# Side-chain replacements in a nanobody against a Bacillales adhesin

A lone histidine, in a loop just beyond a helix, marks the nanobody's site on this Bacillales adhesin. The rest of the site combines hydrophobic helix and strand residues with polar and acidic ones. Every statement about binding here rests on a prediction, and the structures too are computed rather than measured.

Target sequence: MQITGQAKQQLEELFKQNHASGVRVAFAGMGCCSPKIGLSLDEPEEDDVIDVVNGIRVAIENRVVPQTVQVTLDYQTTPTESGFVLRGSSSCC

Starting nanobody: QLQLVESGGGLVQAGGSMRLSCAASRNIDDYLMGWHRQAPGKQRELVAKIRDGRIYYADSVKGRFTISRDNTKNTVYLQMNSLKVEDTAVYYCAAIDSYTLPTYWGQGTQVTVSS

Here is the predicted structure of the unmutated complex.
């Protein structure tokens, strides 16, 4: 899993605003071909895989570790909207 | 979009109690819910947050304020006891989606504590 500099900057602002120290990546339902993953400001759970990515502590729920391998967390700004995005390769089942 | 509406603010004497409510327009089970406040001339600060029964309080309110939620009513509460003049602020309800992290804010409710 990778985190861009723009995403890092926005995450650090969220951490300050919400008294958080990292992100948690967890199961967020089934997608087209694979489990969806979601981001939260939750504290790590006991069985989470803990990593530091671009200086950000990332707690990954065990069941979604495979889904995070080639994912990049980015923050996109368009003329109409801004937000976090999860970029990566996927294939339909 | 998630909409948040605060209520319950007003004027109260120091040492008194007040309960704020935040009604959400949809289910809040998967949201990090929080109360923030902004005193005149200060930056907005986190007061309390709640997620899956895990609760945080700012040191300035610990032991005096209690956050709770009723998922059947999509409502978050802030019970404020032993109020002090320094608790005077606009109190905002906030929700953070646990999927892509957008933050939703209410319009705020004024709390004024008189000595």
């Amino acid at each position: 899993m990778q985190i861009t500099g723009q995403a890092k900057q926005q995450l650090e602002e969220l951490f300050k605003q919400n008294h958080a120290s990292g992100v948690r990546v967890a199961f967020a339902g089934m997608g087209c071909c694979s489990p969806k993953i979601g981001l939260s400001l939750d504290e790590p759970e006991e069985d989470d895989v803990i990593d530091v990515v671009n200086g950000i502590r990332v707690a990954i729920e065990n069941r979604v570790v495979p889904q995070t391998v080639q994912v990049t967390l980015d923050y996109q700004t368009t003329p109409t909207e801004s937000g976090f995005v999860l970029r990566g390769s996927s294939s339909c089942c | 979009q998630l909409q948040l509406v605060e209520s319950g603010g007003g004027l109260v004497q120091a040492g008194g109690s007040m309960r704020l409510s935040c009604a959400a327009s949809r289910n809040i089970d998967d949201y990090l819910m929080g109360w923030h406040r902004q005193a005149p001339g200060k930056q907005r600060e986190l007061v309390a947050k709640i997620r899956d029964g895990r609760i945080y309080y700012a040191d300035s309110v610990k032991g005096r304020f209690t956050i709770s939620r009723d998922n059947t009513k999509n409502t978050v509460y802030l019970q404020m006891n032993s109020l002090k003049v320094e608790d005077t602020a606009v109190y905002y309800c906030a929700a953070i989606d646990s999927y892509t992290l957008p933050t939703y804010w209410g319009q705020g409710t004024q709390v004024t504590v008189s000595s």

Numbering is sequential along each chain and follows no antibody scheme. Each round makes one replacement in the parent, the best design so far, and only improvements are carried forward.

## Ser98→Arg

Ser98, in the binder's CDR3, grazes target Gly38, Leu39 and Ser40. The arginine variant is predicted to fall far short of the parent. It has no reliable pose, possibly because so long a side chain cannot fit beside this strand.

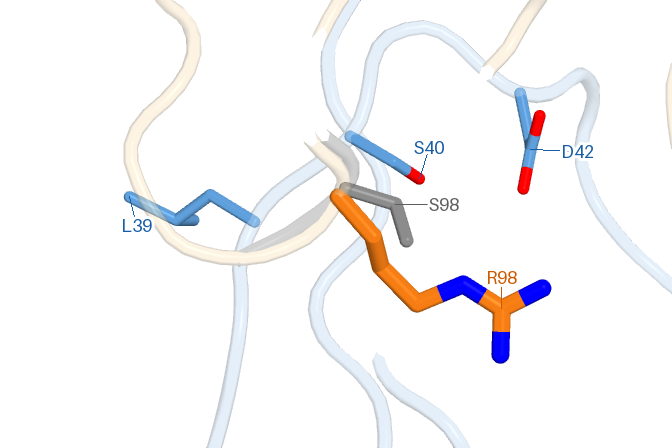
Ser98→Arg, with the old side chain gray, the new one orange, and target Leu39, Ser40 and Asp42 blue. Here and below, any dashes link polar atoms that lie close in one sampled model; the text counts only contacts that most of the models share.

## Ser98→Asn

The same serine, lightly touching the target strand, now becomes asparagine. Compared with the parent, this produces tighter predicted binding, and Asn98 is carried forward. Its contacts remain just as faint, so they do not explain the gain.

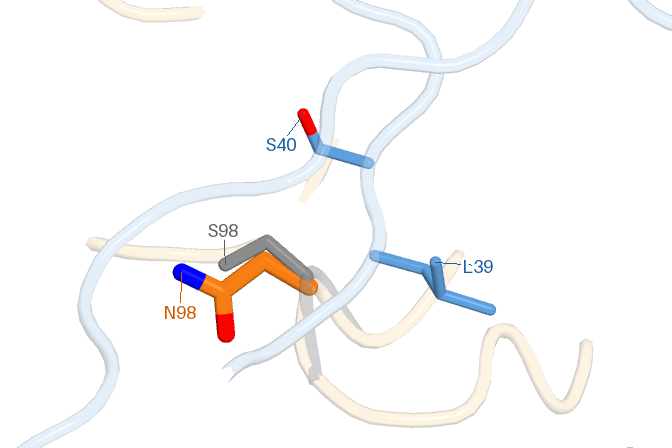
Ser98→Asn beside target Leu39 and Ser40.

## Thr100→Ser

Thr100 in CDR3 brushes target Phe84. With serine, modelled binding drops. Ser100 grazes target Leu39 and Phe84, while binder Tyr99 loses its packing against target Ile37 and Gly38. The threonine methyl group may help hold the loop in shape.

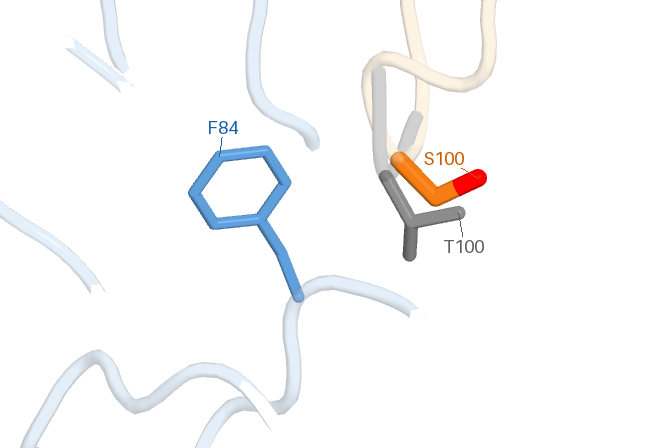
Thr100→Ser beside target Phe84.

## Ile96→Val

Ile96 in CDR3 lies just within reach of target Asn18 and Leu41. Once it is shortened to valine, the computed interaction is essentially preserved, and the parent stays. Val96 keeps those light contacts. Binder Leu32 and Asn98 gain packing on target Asn18 and Ser40 respectively, perhaps offsetting what binder Arg51 and Tyr99 lose on target Asp42 and Ile37.

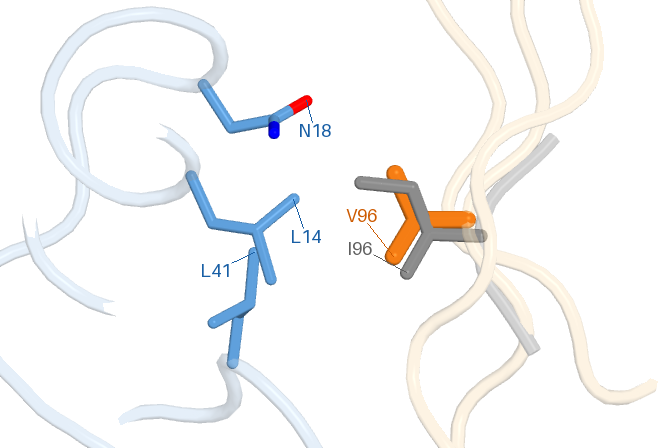
Ile96→Val with target Leu14, Asn18 and Leu41.

## Asp97→Ser

Asp97 in CDR3 makes only glancing contact with target Leu39. The serine variant underperforms the parent in the prediction. That contact persists, although binder Tyr99 no longer rests against target Ile37. The aspartate may support the loop's conformation, but the contacts give no clear cause.

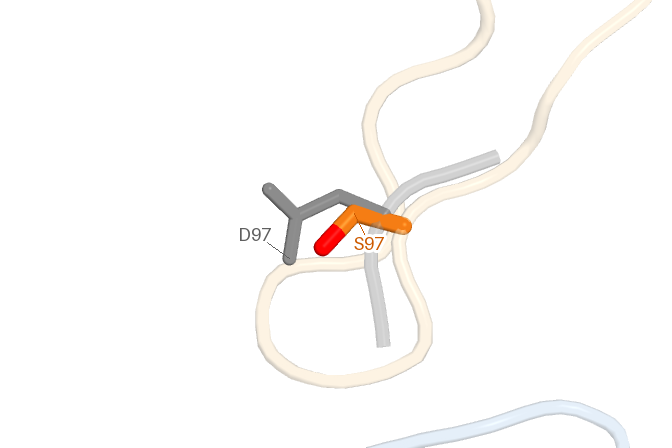
Asp97→Ser, with no target residue near enough to draw.

## Leu101→Glu

Leu101 in CDR3 nestles among target Leu14, Leu39, Ser40, Leu41 and Phe84. Relative to the parent, glutamate gives far looser predicted binding. No dependable complex emerges, probably because burying a carboxylate in this largely hydrophobic patch strips away its water without supplying a countercharge.

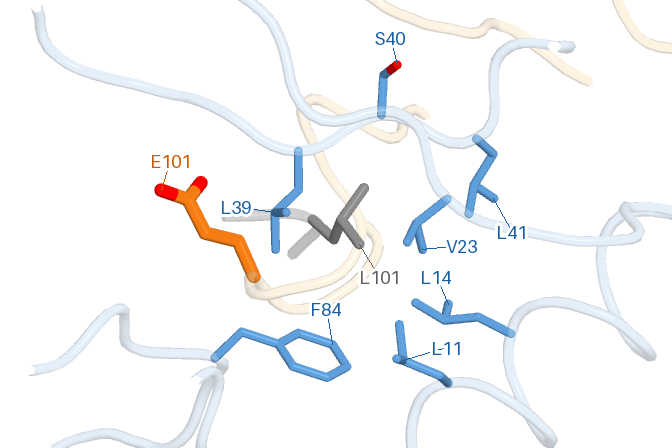
Leu101→Glu, laid onto the parent's pose, amid target residues including Leu14, Leu39, Leu41 and Phe84.

## Lys49→Leu

Lys49 in CDR2 hydrogen-bonds to the backbone of target Asn18 and His19. With leucine, computed binding falls steeply, and the nanobody cannot be placed with confidence. Lysine plausibly satisfies carbonyl groups exposed at the end of the helix, which a hydrocarbon side chain cannot do.

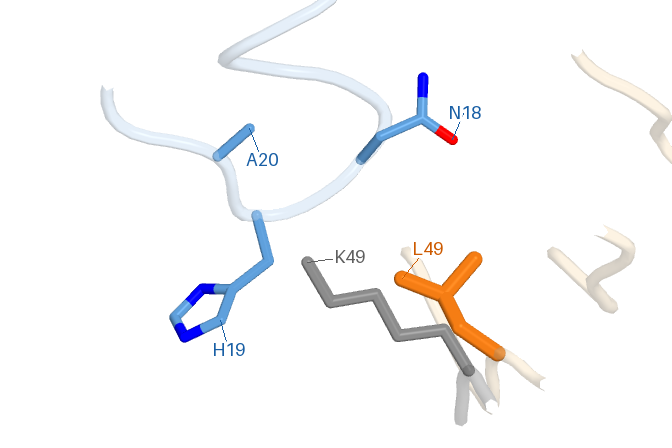
Lys49→Leu with target Asn18, His19 and Ala20.

## Arg51→Tyr

Arg51 in CDR2 lies against target Asp42 and forms a salt bridge with it. Once tyrosine takes its place, the predicted interaction is severely undermined. The pose becomes uncertain, and both the lost charge pair and the rigid ring may contribute.

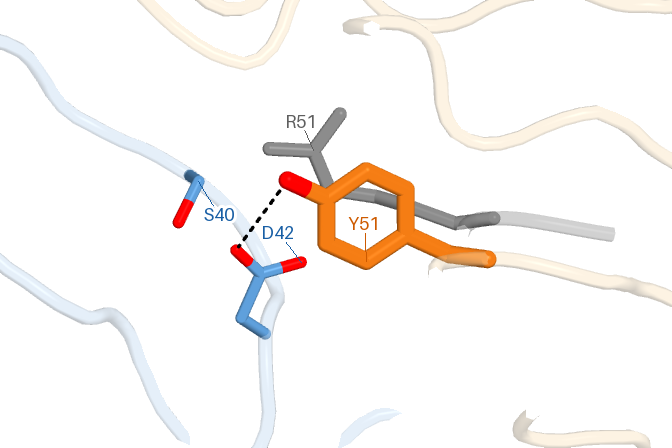
Arg51→Tyr beside target Ser40 and Asp42.

## Leu32→Trp

Leu32 in CDR1 makes a hydrophobic contact with target Leu41. The tryptophan variant is predicted to perform far worse than the parent, and it finds no convincing pose. Since both side chains are hydrophobic, the bulk of the indole is the likelier problem.

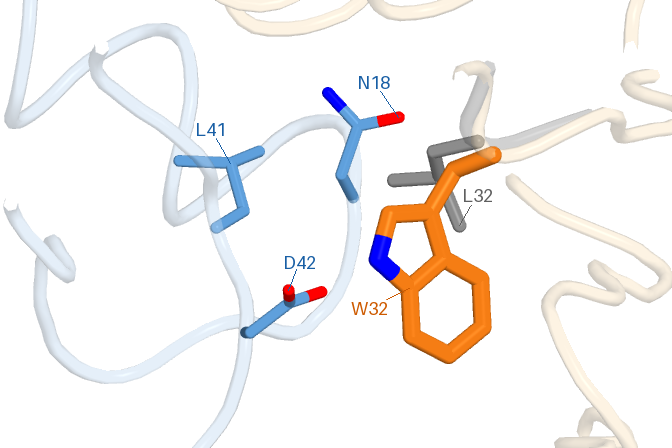
Leu32→Trp, laid onto the parent's pose, with target Asn18, Leu41 and Asp42.

## Tyr56→Leu

Tyr56 in CDR2 rests against target His19. Compared with the parent, leucine produces much weaker modelled binding. No trustworthy pose remains to inspect, but a branched, wholly nonpolar side chain may be a poor neighbour for the histidine.

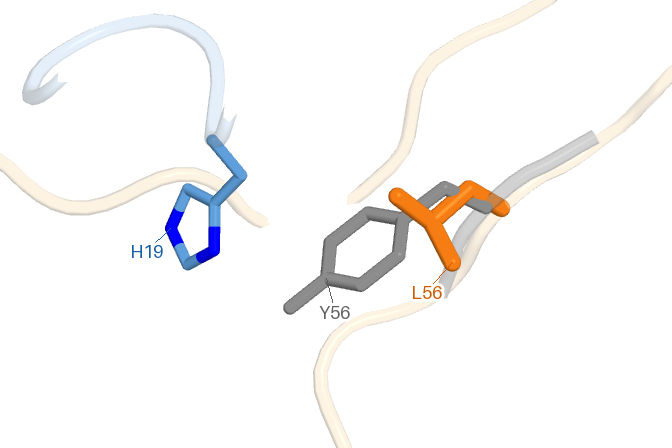
Tyr56→Leu beside target His19.

## Tyr99→Asp

Tyr99 in CDR3 covers target Ala28, Ile37 and Gly38, and its backbone hydrogen-bonds to that of target Leu39. With aspartate, binding drops sharply in the model, leaving the pose unresolved. A negative charge is probably unwelcome against this mostly nonpolar strand surface.

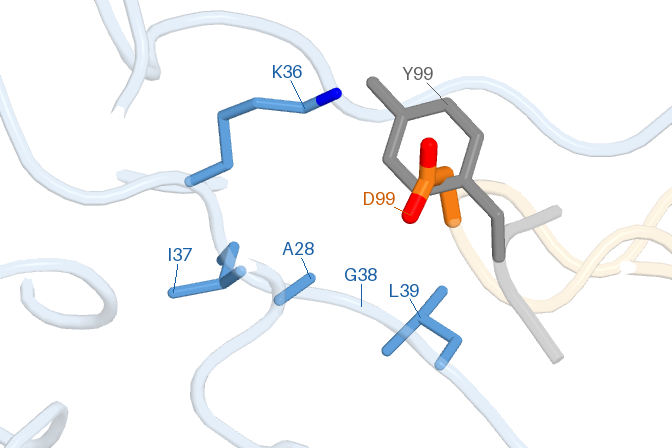
Tyr99→Asp with target Ala28, Lys36, Ile37, Gly38 and Leu39.

## Arg51→Ser

This round returns to the CDR2 arginine paired with target Asp42. Once it becomes serine, the computed interaction is weakened. Ser51 only skims Asp42, while binder Asn98 gains packing on target Ser40. Both replacements at this position remove the salt bridge, suggesting that it matters; the heavier penalty for tyrosine may reflect added crowding.

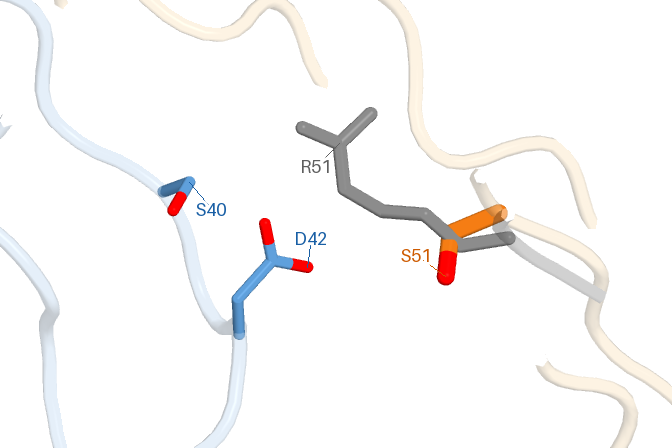
Arg51→Ser beside target Ser40 and Asp42.

## Tyr99→Leu

Leucine replaces the CDR3 ring lying over target Ala28, Ile37 and Gly38. In the prediction, this variant trails the parent by a wide margin, with no credible pose. Hydrophobicity alone therefore seems insufficient here, and leucine's shape may disturb how the loop sits.

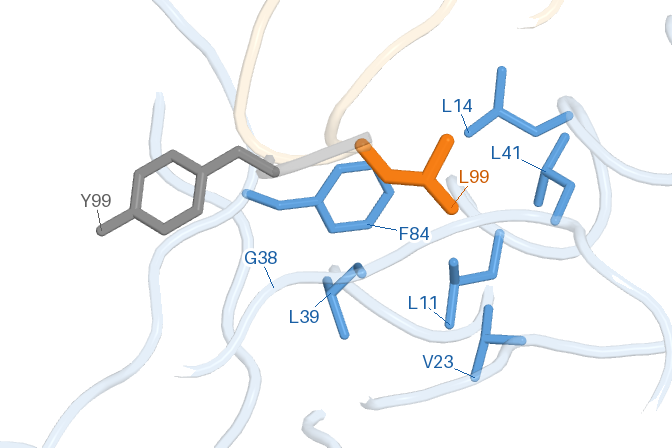
Tyr99→Leu, laid onto the parent's pose, with target residues including Leu14, Gly38, Leu39 and Phe84.

## Pro102→Ala

Pro102 in CDR3 has no persistent contact with the target. Compared with the parent, alanine produces far tighter predicted binding, and Ser98→Asn/Pro102→Ala becomes the new parent. Ala102 makes no lasting contact either, but binder Asn98 settles against target Ser40 and binder Tyr99 loses its packing on target Ile37. Both shifts also occur in rounds without improvement, so they cannot alone explain this one. Releasing proline's backbone constraint may let neighbouring Leu101 seat more comfortably.

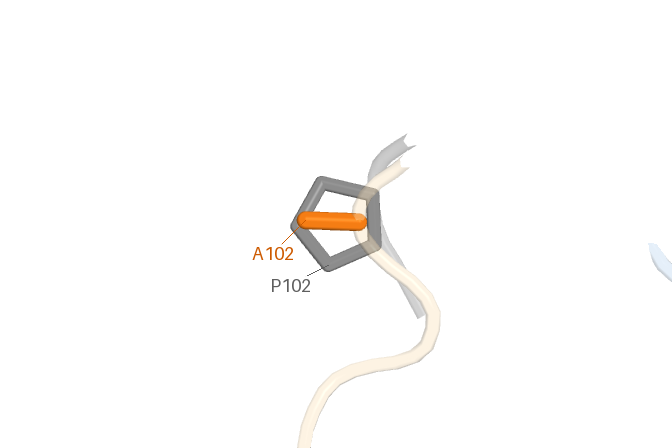
Pro102→Ala, with no target residue near enough to draw.

## Tyr99→Thr

In the new parent, Tyr99 lies against target Ala28 and Gly38 and retains its backbone hydrogen bond to target Leu39. With threonine, modelled binding holds roughly steady, and the parent is retained. Thr99 loses the packing but keeps the hydrogen bond. The ring thus appears dispensable in this parent, perhaps because threonine suits an extended backbone.

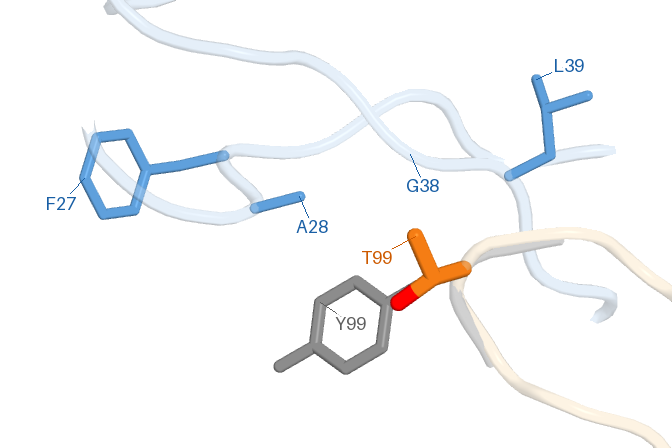
Tyr99→Thr with target Phe27, Ala28, Gly38 and Leu39.

## Tyr99→His

Histidine puts a smaller ring where binder Tyr99 meets target Ala28, Gly38 and Leu39. Once this replacement is made, the predicted interaction remains much as in the parent, which keeps its tyrosine. His99 reproduces both the packing and the backbone hydrogen bond, a plausible reason for the tie.

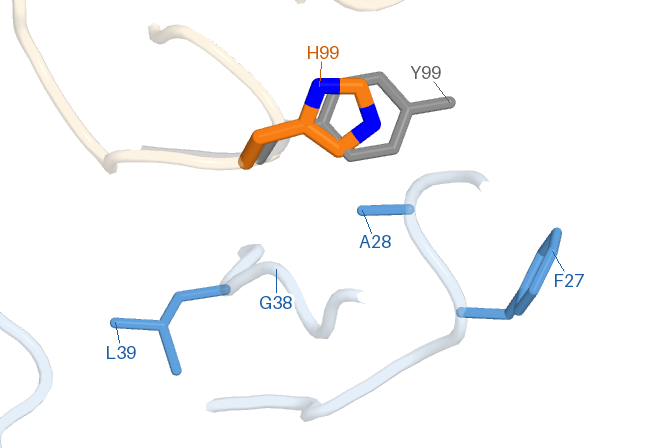
Tyr99→His with target Phe27, Ala28, Gly38 and Leu39.

## Tyr56→Asn

Asparagine replaces the CDR2 tyrosine that leans on target His19. The variant is predicted to roughly match the parent and is not adopted. Asn56 has no stable target contact, but Leu46 in the binder's framework now meets His19 and may compensate. Polarity could explain why asparagine fares better than leucine at position 56, although the parent has also changed between those rounds.

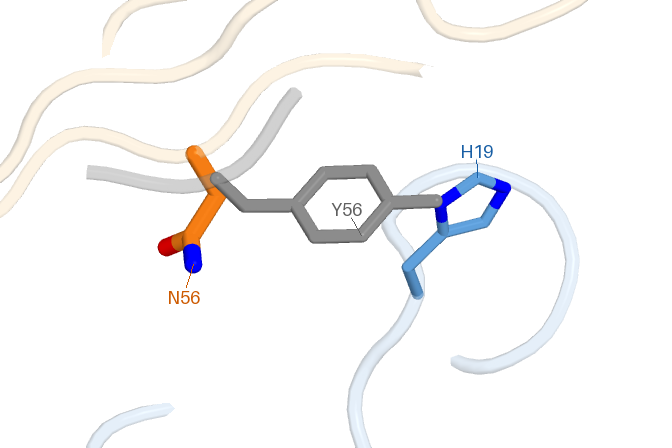
Tyr56→Asn beside target His19.

## Ser98→Asn/Pro102→Ala

The best design overall carries Ser98→Asn/Pro102→Ala, both in CDR3. Its interface is confidently modelled, and it is predicted to bind far better than the starting nanobody.

Final sequence: QLQLVESGGGLVQAGGSMRLSCAASRNIDDYLMGWHRQAPGKQRELVAKIRDGRIYYADSVKGRFTISRDNTKNTVYLQMNSLKVEDTAVYYCAAIDNYTLATYWGQGTQVTVSS

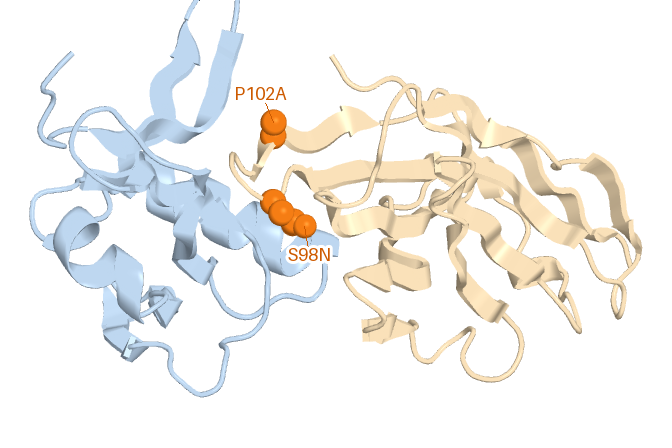
The whole final complex, with the target pale blue, the binder pale orange, and the side chains of Ser98→Asn/Pro102→Ala as orange spheres.

## What the target asks of a binder

The predictions favor a hydrophobic core with specific polar contacts around it. Binder Leu101 fills the patch formed by target Leu14, Leu39, Leu41 and Phe84, and binder Leu32 adds a modestly sized partner for Leu41. Binder Lys49 donates hydrogen bonds to the backbone of target Asn18 and His19, while binder Arg51 supplies a positive charge for target Asp42. Charge at binder position 101, extra bulk at 32 and loss of either basic residue are disfavored, though each inference rests on few replacements.

Within CDR3, the predictions favor asparagine at 98 and, most strongly, alanine over proline at 102, a position with no steady target contact. They disfavor arginine at 98 and serine in place of Asp97 or Thr100, whereas position 96 accepts isoleucine or valine.

With Ala102 present, binder position 99 accepts tyrosine, histidine or threonine, all of which keep the backbone bond to target Leu39, and position 56 accepts tyrosine or asparagine. The predictions argue against leucine at either position and aspartate at 99, with the caveat that these are modelled only in the parent that still has Pro102.